User: The target is tRNA pseudouridine synthase B from the Bacteroidota/Chlorobiota group: MDESYSDVIILADKPKEWSSNGVLNVLKKKLGIKKAGHSGTLDPMATGLLVICTGKMTKKISGFIDYNKEYEGIIKIGAKTESFDTETEEYDLTDASHVTDEDVEAVRKKFLGEIMQIPPMHSALKHKGKPLYKLARKGKEIDREPRKVTVSEFELKRVNENELAFRILCSKGTYIRSIANDIGAELGVGGYLKELRRTSVGEFSLGEMDMEINDIRFRVLPSE

The starting design is a 64-residue minibinder: MRELGYEVIGKLPGYDVAEVYILDVFRIKDDDDTFYLFVFEYNGKRIKLVYSEKKKKIIAKEVE

How does it sit?

Model: All structures and outcomes here are predictions from modelled complexes, not measurements. The binder's first strand pairs with a target strand, R27 and K29 making backbone hydrogen bonds to target H38 and A36. Binder L23, D24 and F26 gather around target I65, while binder Y21 lies against target P119, R147 and Y175. Each round mutates the best design so far, the parent.

User: Is L37M likely to hurt the interaction?

Model: Yes, it is predicted to hurt. L37, on the binder's second strand, rests against target S62. With methionine, the binder cannot be placed reliably; perhaps the compact, branched leucine fits better.

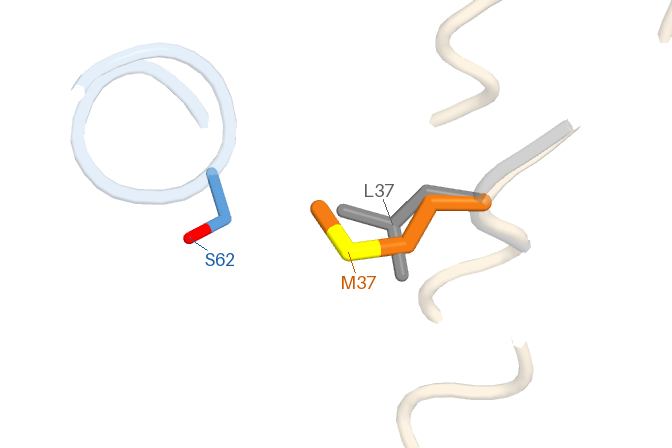
L37M near target S62, overlaid on the parent's pose, with the old side chain gray, the new orange and target residues blue. Throughout, dashed lines are the polar contacts of just the one model drawn; the text counts only contacts that most of the models share.

User: Do E19K and N43K improve or worsen binding?

Model: They improve predicted binding, and both are kept. Binder loop residue E19 grazes target D143 and R147, whereas K19 meets target E145, and binder E41 gains contact with target R147. Lysine may suit those acidic neighbours. Position 43 has no stable contact either way, but neither mutation is tested alone.

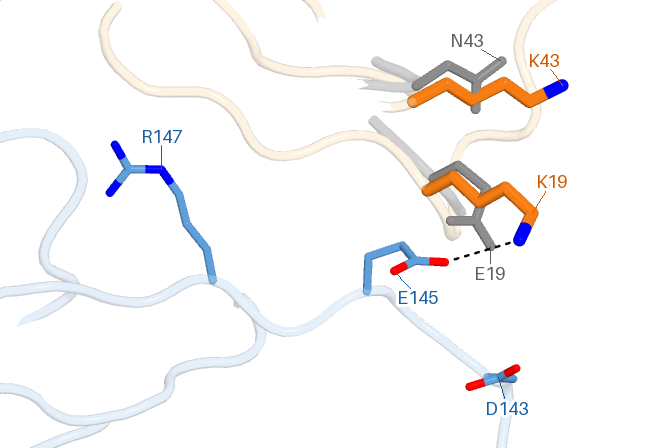
E19K and N43K, with target D143, E145 and R147.

User: Would you expect I28Y to loosen the hold?

Model: Yes, the modelled hold loosens. Binder I28 fits against target K35, G37 and T58. Tyrosine leaves the pose uncertain, possibly because its ring is too bulky there.

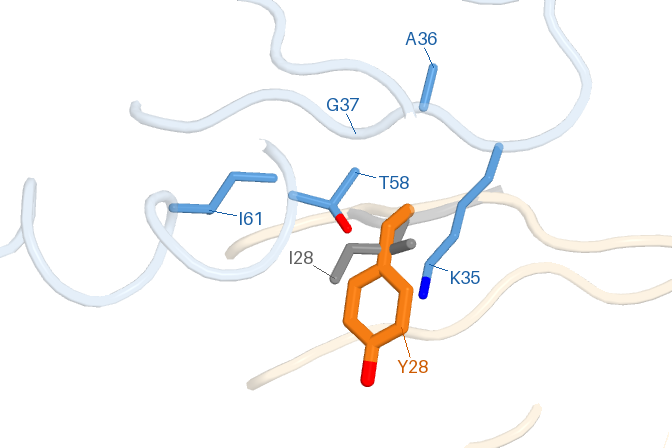
I28Y, with target K35, A36, G37, T58 and I61.

User: With K11L and R27K, is the binder stronger or weaker?

Model: Weaker, by prediction, with no dependable pose. Binder R27 touches target N21 and hydrogen-bonds to target H38, while K11, in the helix, has no lasting contact. That makes R27K the likelier cause, though it is not isolated.

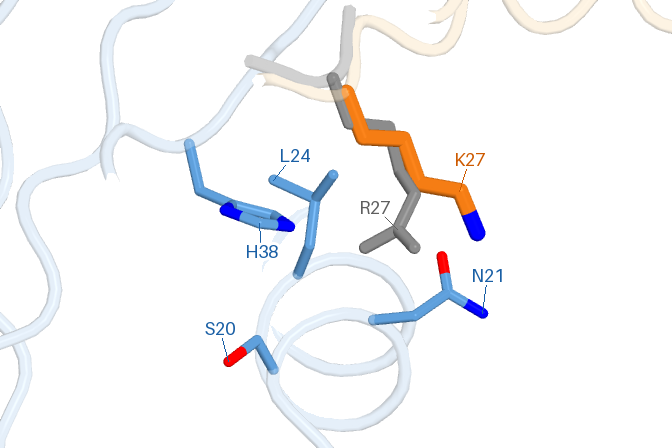
R27K, with target S20, N21, L24 and H38.

User: How would D31E change engagement?

Model: Predicted engagement is about unchanged, so the parent stays. The longer glutamate reaches target K34, which binder D31 only brushes, without evident benefit.

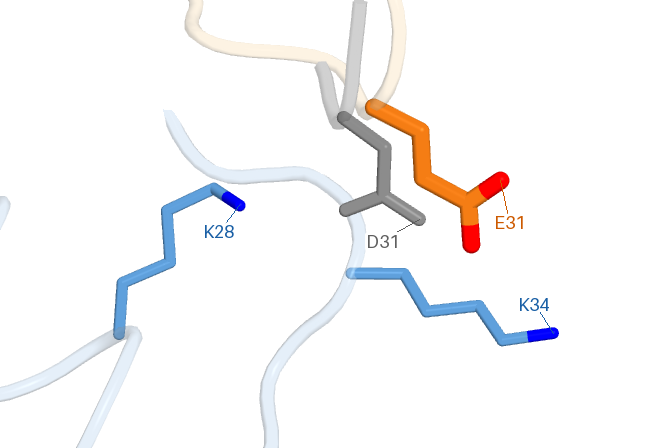
D31E, with target K28 and K34.

User: Categorise R27M: affinity-enhancing, reducing or neutral.

Model: Enhancing, as computed, and it joins the parent. Binder M27 keeps the backbone pairing with target H38 and the contact with target N21. It gives up arginine's extra hydrogen bond but reaches target L24, suggesting that nonpolar packing is worth more here. Binder E3 loses contact with target S123.

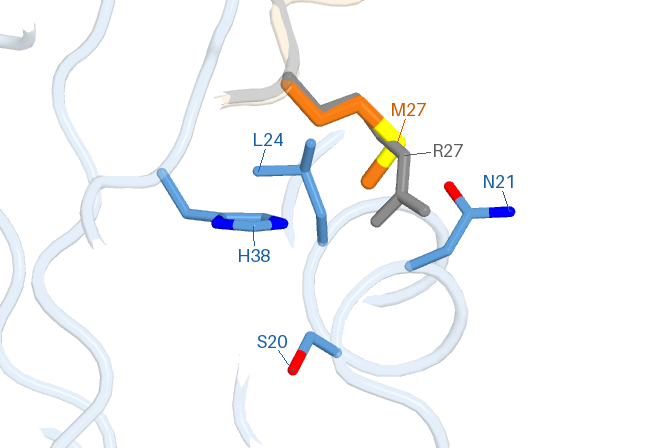
R27M, with target S20, N21, L24 and H38.

User: Is L23I likely to hurt?

Model: No, the predicted interaction stays about the same, and the parent stands. The side chain trades target I65 and R147 for K172. Binder E3 regains target S123, but binder D24 leaves target I65 and binder K29 loses its hydrogen bond to target N25, so the changes may cancel.

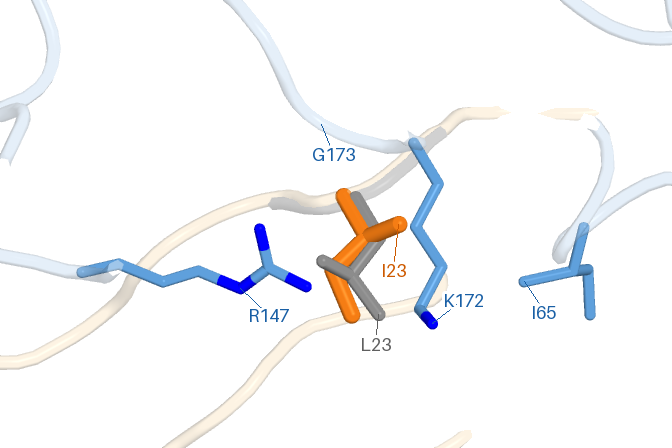
L23I, with target I65, R147, K172 and G173.

User: Do Y6K and M27R improve or worsen binding?

Model: They greatly worsen predicted binding, leaving no reliable pose. In the parent, helix residue Y6 touches target Y133 and hydrogen-bonds to target Y175, and M27 lies against target N21, L24 and H38. Restoring arginine undoes an earlier gain, and removing the aromatic ring plausibly adds to the damage.

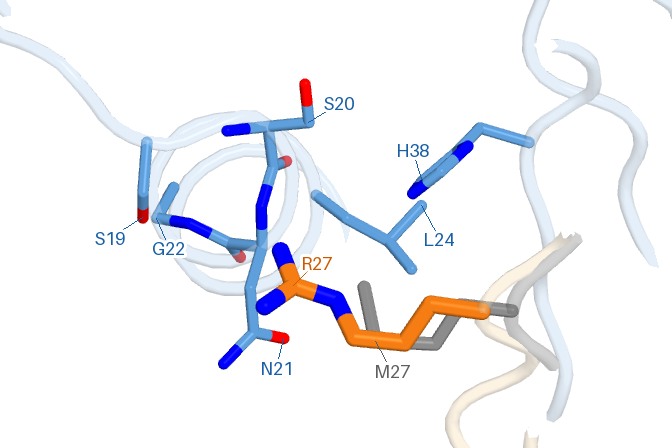
M27R overlaid on the parent's pose, with target residues including N21, L24 and H38.

User: Would L23I with F26G loosen the hold?

Model: No, the modelled hold tightens, and both carry forward. Binder I23 again shifts to target K172. Binder F26 lies against target S39, I61 and I65, whereas glycine only skims target H38, S39 and T41, and binder D24 gains a hydrogen bond to the backbone of target G40. Since L23I alone is neutral, F26G appears responsible, at least alongside I23. Losing the ring may let the strand settle against this target loop.

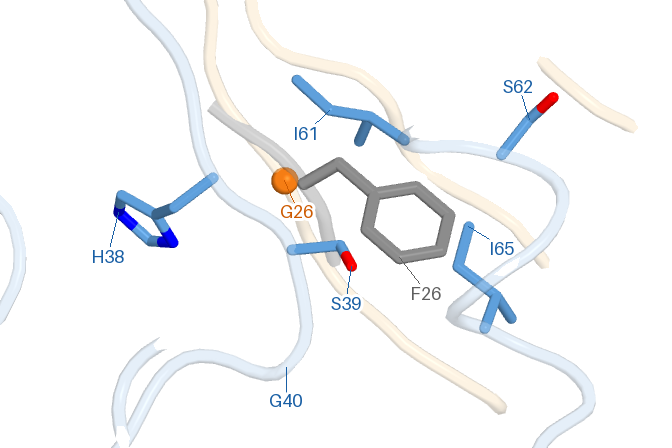
F26G, with target H38, S39, G40, I61, S62 and I65.

User: Does R46E make a stronger or weaker binder?

Model: Stronger, by prediction, giving a new parent. On the binder's third strand, R46 forms a salt bridge with target D66 but sits near the like charge of target K172. Glutamate reverses this, pairing with K172 and sitting near D66. Binder I23 also gains target R147 and G173, so complementing K172 seems to matter more.

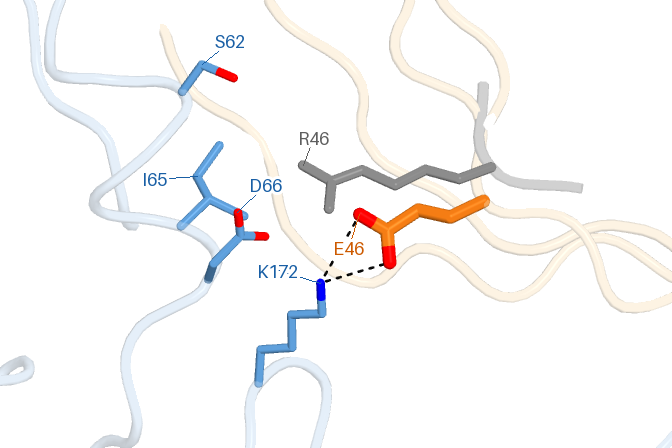
R46E, with target S62, I65, D66 and K172.

User: How would A18V with E46M change engagement?

Model: Predicted engagement weakens sharply. Binder V18 loses alanine's contact with target I142, and the uncharged M46 cannot keep the salt bridge to target K172. The pose shifts, and binder M27 no longer packs against target H38. Either mutation could be responsible.

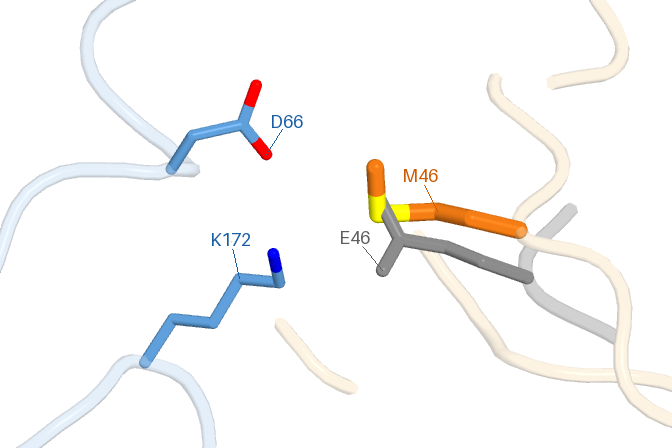
E46M, with target D66 and K172.

User: How would you categorise D31E on this parent?

Model: Affinity-neutral, as computed, and not kept. Binder E31 turns a glancing contact with target K34 into a salt bridge. Such pairs on loops often add little, perhaps because water competes for both charges.

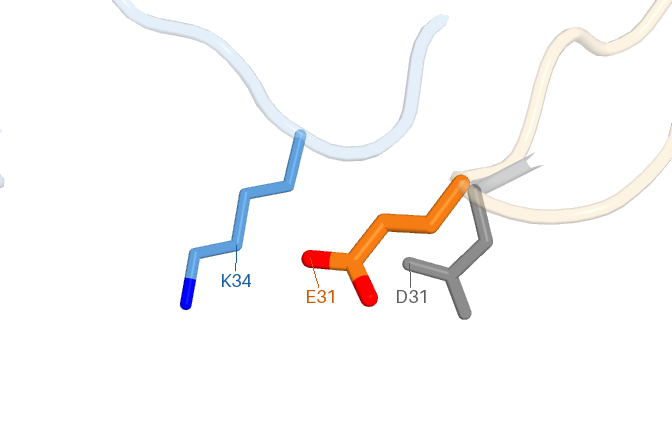
D31E, with target K34.

User: Are E3Q and D16A likely to hurt?

Model: Yes, they are predicted to. D16A removes a salt bridge to target R137. Binder E3 grazes target S123 and A124, whereas Q3 makes a backbone hydrogen bond to target D43 in a shifted pose. The lost bridge may have anchored the binder's loop, but the two effects cannot be separated.

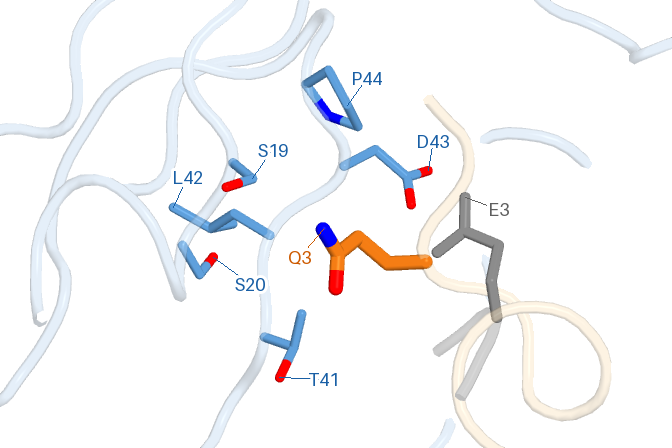
E3Q, with the parent overlaid on the new pose and target residues including T41, L42, D43 and P44.

User: Do V17I and A18S improve or worsen binding?

Model: Neither; the prediction looks neutral, so the parent stays. Binder I17 loses valine's faint contact with target R137. Binder S18 skims target I142 through E145, where alanine rests on I142. Binder K29 also exchanges its packing on the target helix for a hydrogen bond to target N25.

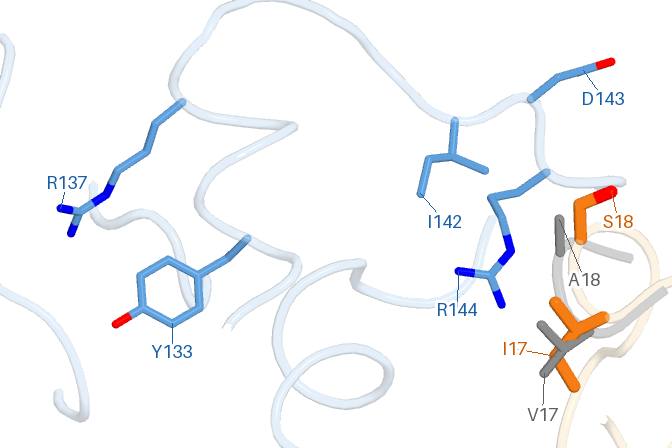
A18S and V17I, with target Y133, R137, I142, D143 and R144.

User: Would K19L with I23P loosen the hold?

Model: Yes, the modelled hold loosens greatly. Binder L19 loses lysine's light contacts with target D143 and E145. Binder P23 keeps target G173 but trades R147 and K172 for Y175. The pose shifts, and binder Y21 loses its hydrogen bond to target Q117. Proline lacks a backbone NH and may distort the strand, though K19L could contribute.

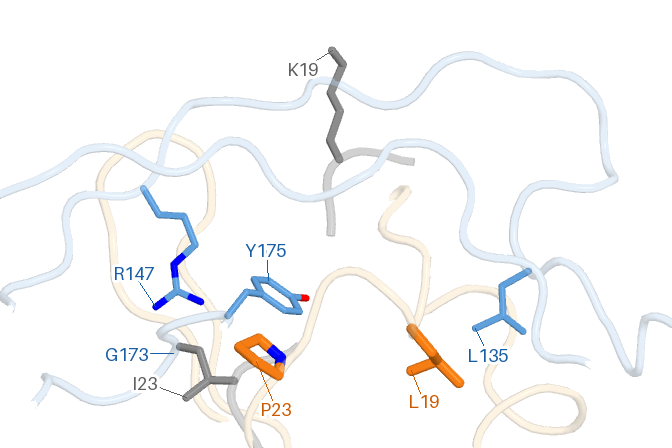
I23P and K19L, with the parent overlaid on the new pose and target L135, R147, G173 and Y175.

User: Is the binder stronger or weaker with V17I alone?

Model: Comparable, by prediction, so valine stays. The slight contact with target R137 disappears again, while binder Y6 gains target M121. Position 17 seems peripheral.

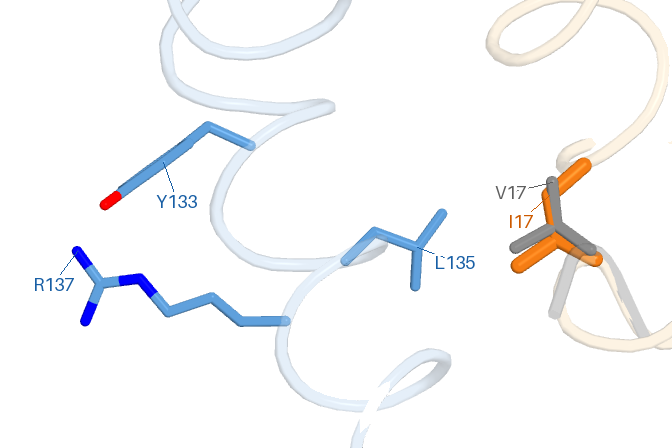
V17I, with target Y133, L135 and R137.

User: How would D30N change engagement?

Model: Predicted engagement is about unchanged, and the parent stands. Both side chains lie against target K35, suggesting the charge is dispensable. Elsewhere, binder R2 loses target Y175, and binder K29 swaps packing on target L24 and N25 for a hydrogen bond to N25.

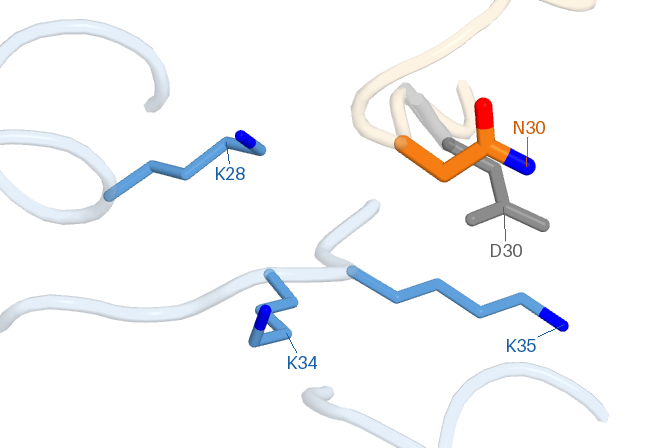
D30N, with target K28, K34 and K35.

User: Which design is best overall?

Model: The one carrying E19K, L23I, F26G, R27M, N43K and R46E, predicted to bind far better than the start, with a confidently modelled interface: MRELGYEVIGKLPGYDVAKVYIIDVGMIKDDDDTFYLFVFEYKGKEIKLVYSEKKKKIIAKEVE

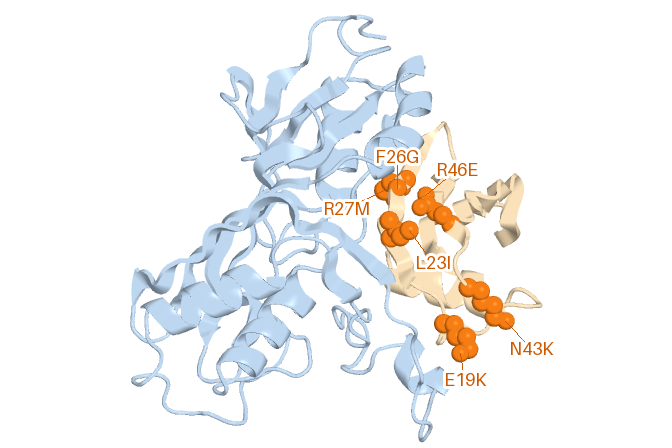
The final complex, with the target pale blue, the binder pale orange and side chains that differ from the start as orange spheres.

User: What does this target want from a binder?

Model: The predictions favor a strand whose positions 27 and 29 pair with the backbone of target H38 and A36. Along it, they favor methionine at 27 reaching target L24, isoleucine at 28 against target T58, and glycine at 26, which may let binder D24 reach the target backbone. Isoleucine at 23 and tyrosine at 21 cover the region around target R147 and G173, though Y21 is never varied.

Around that strand, they favor leucine at 37 against target S62, and acidic residues facing the target's basic ones: binder E46 with K172, E41 with R147 and D16 with R137. Only position 46 has a single mutation supporting its salt bridge.

They disfavor tyrosine at 28 and methionine at 37. Paired mutations also caution against proline at 23 and against removing binder Y6, D16 or E46. Conservative changes at binder positions 17, 30 and 31 make little predicted difference.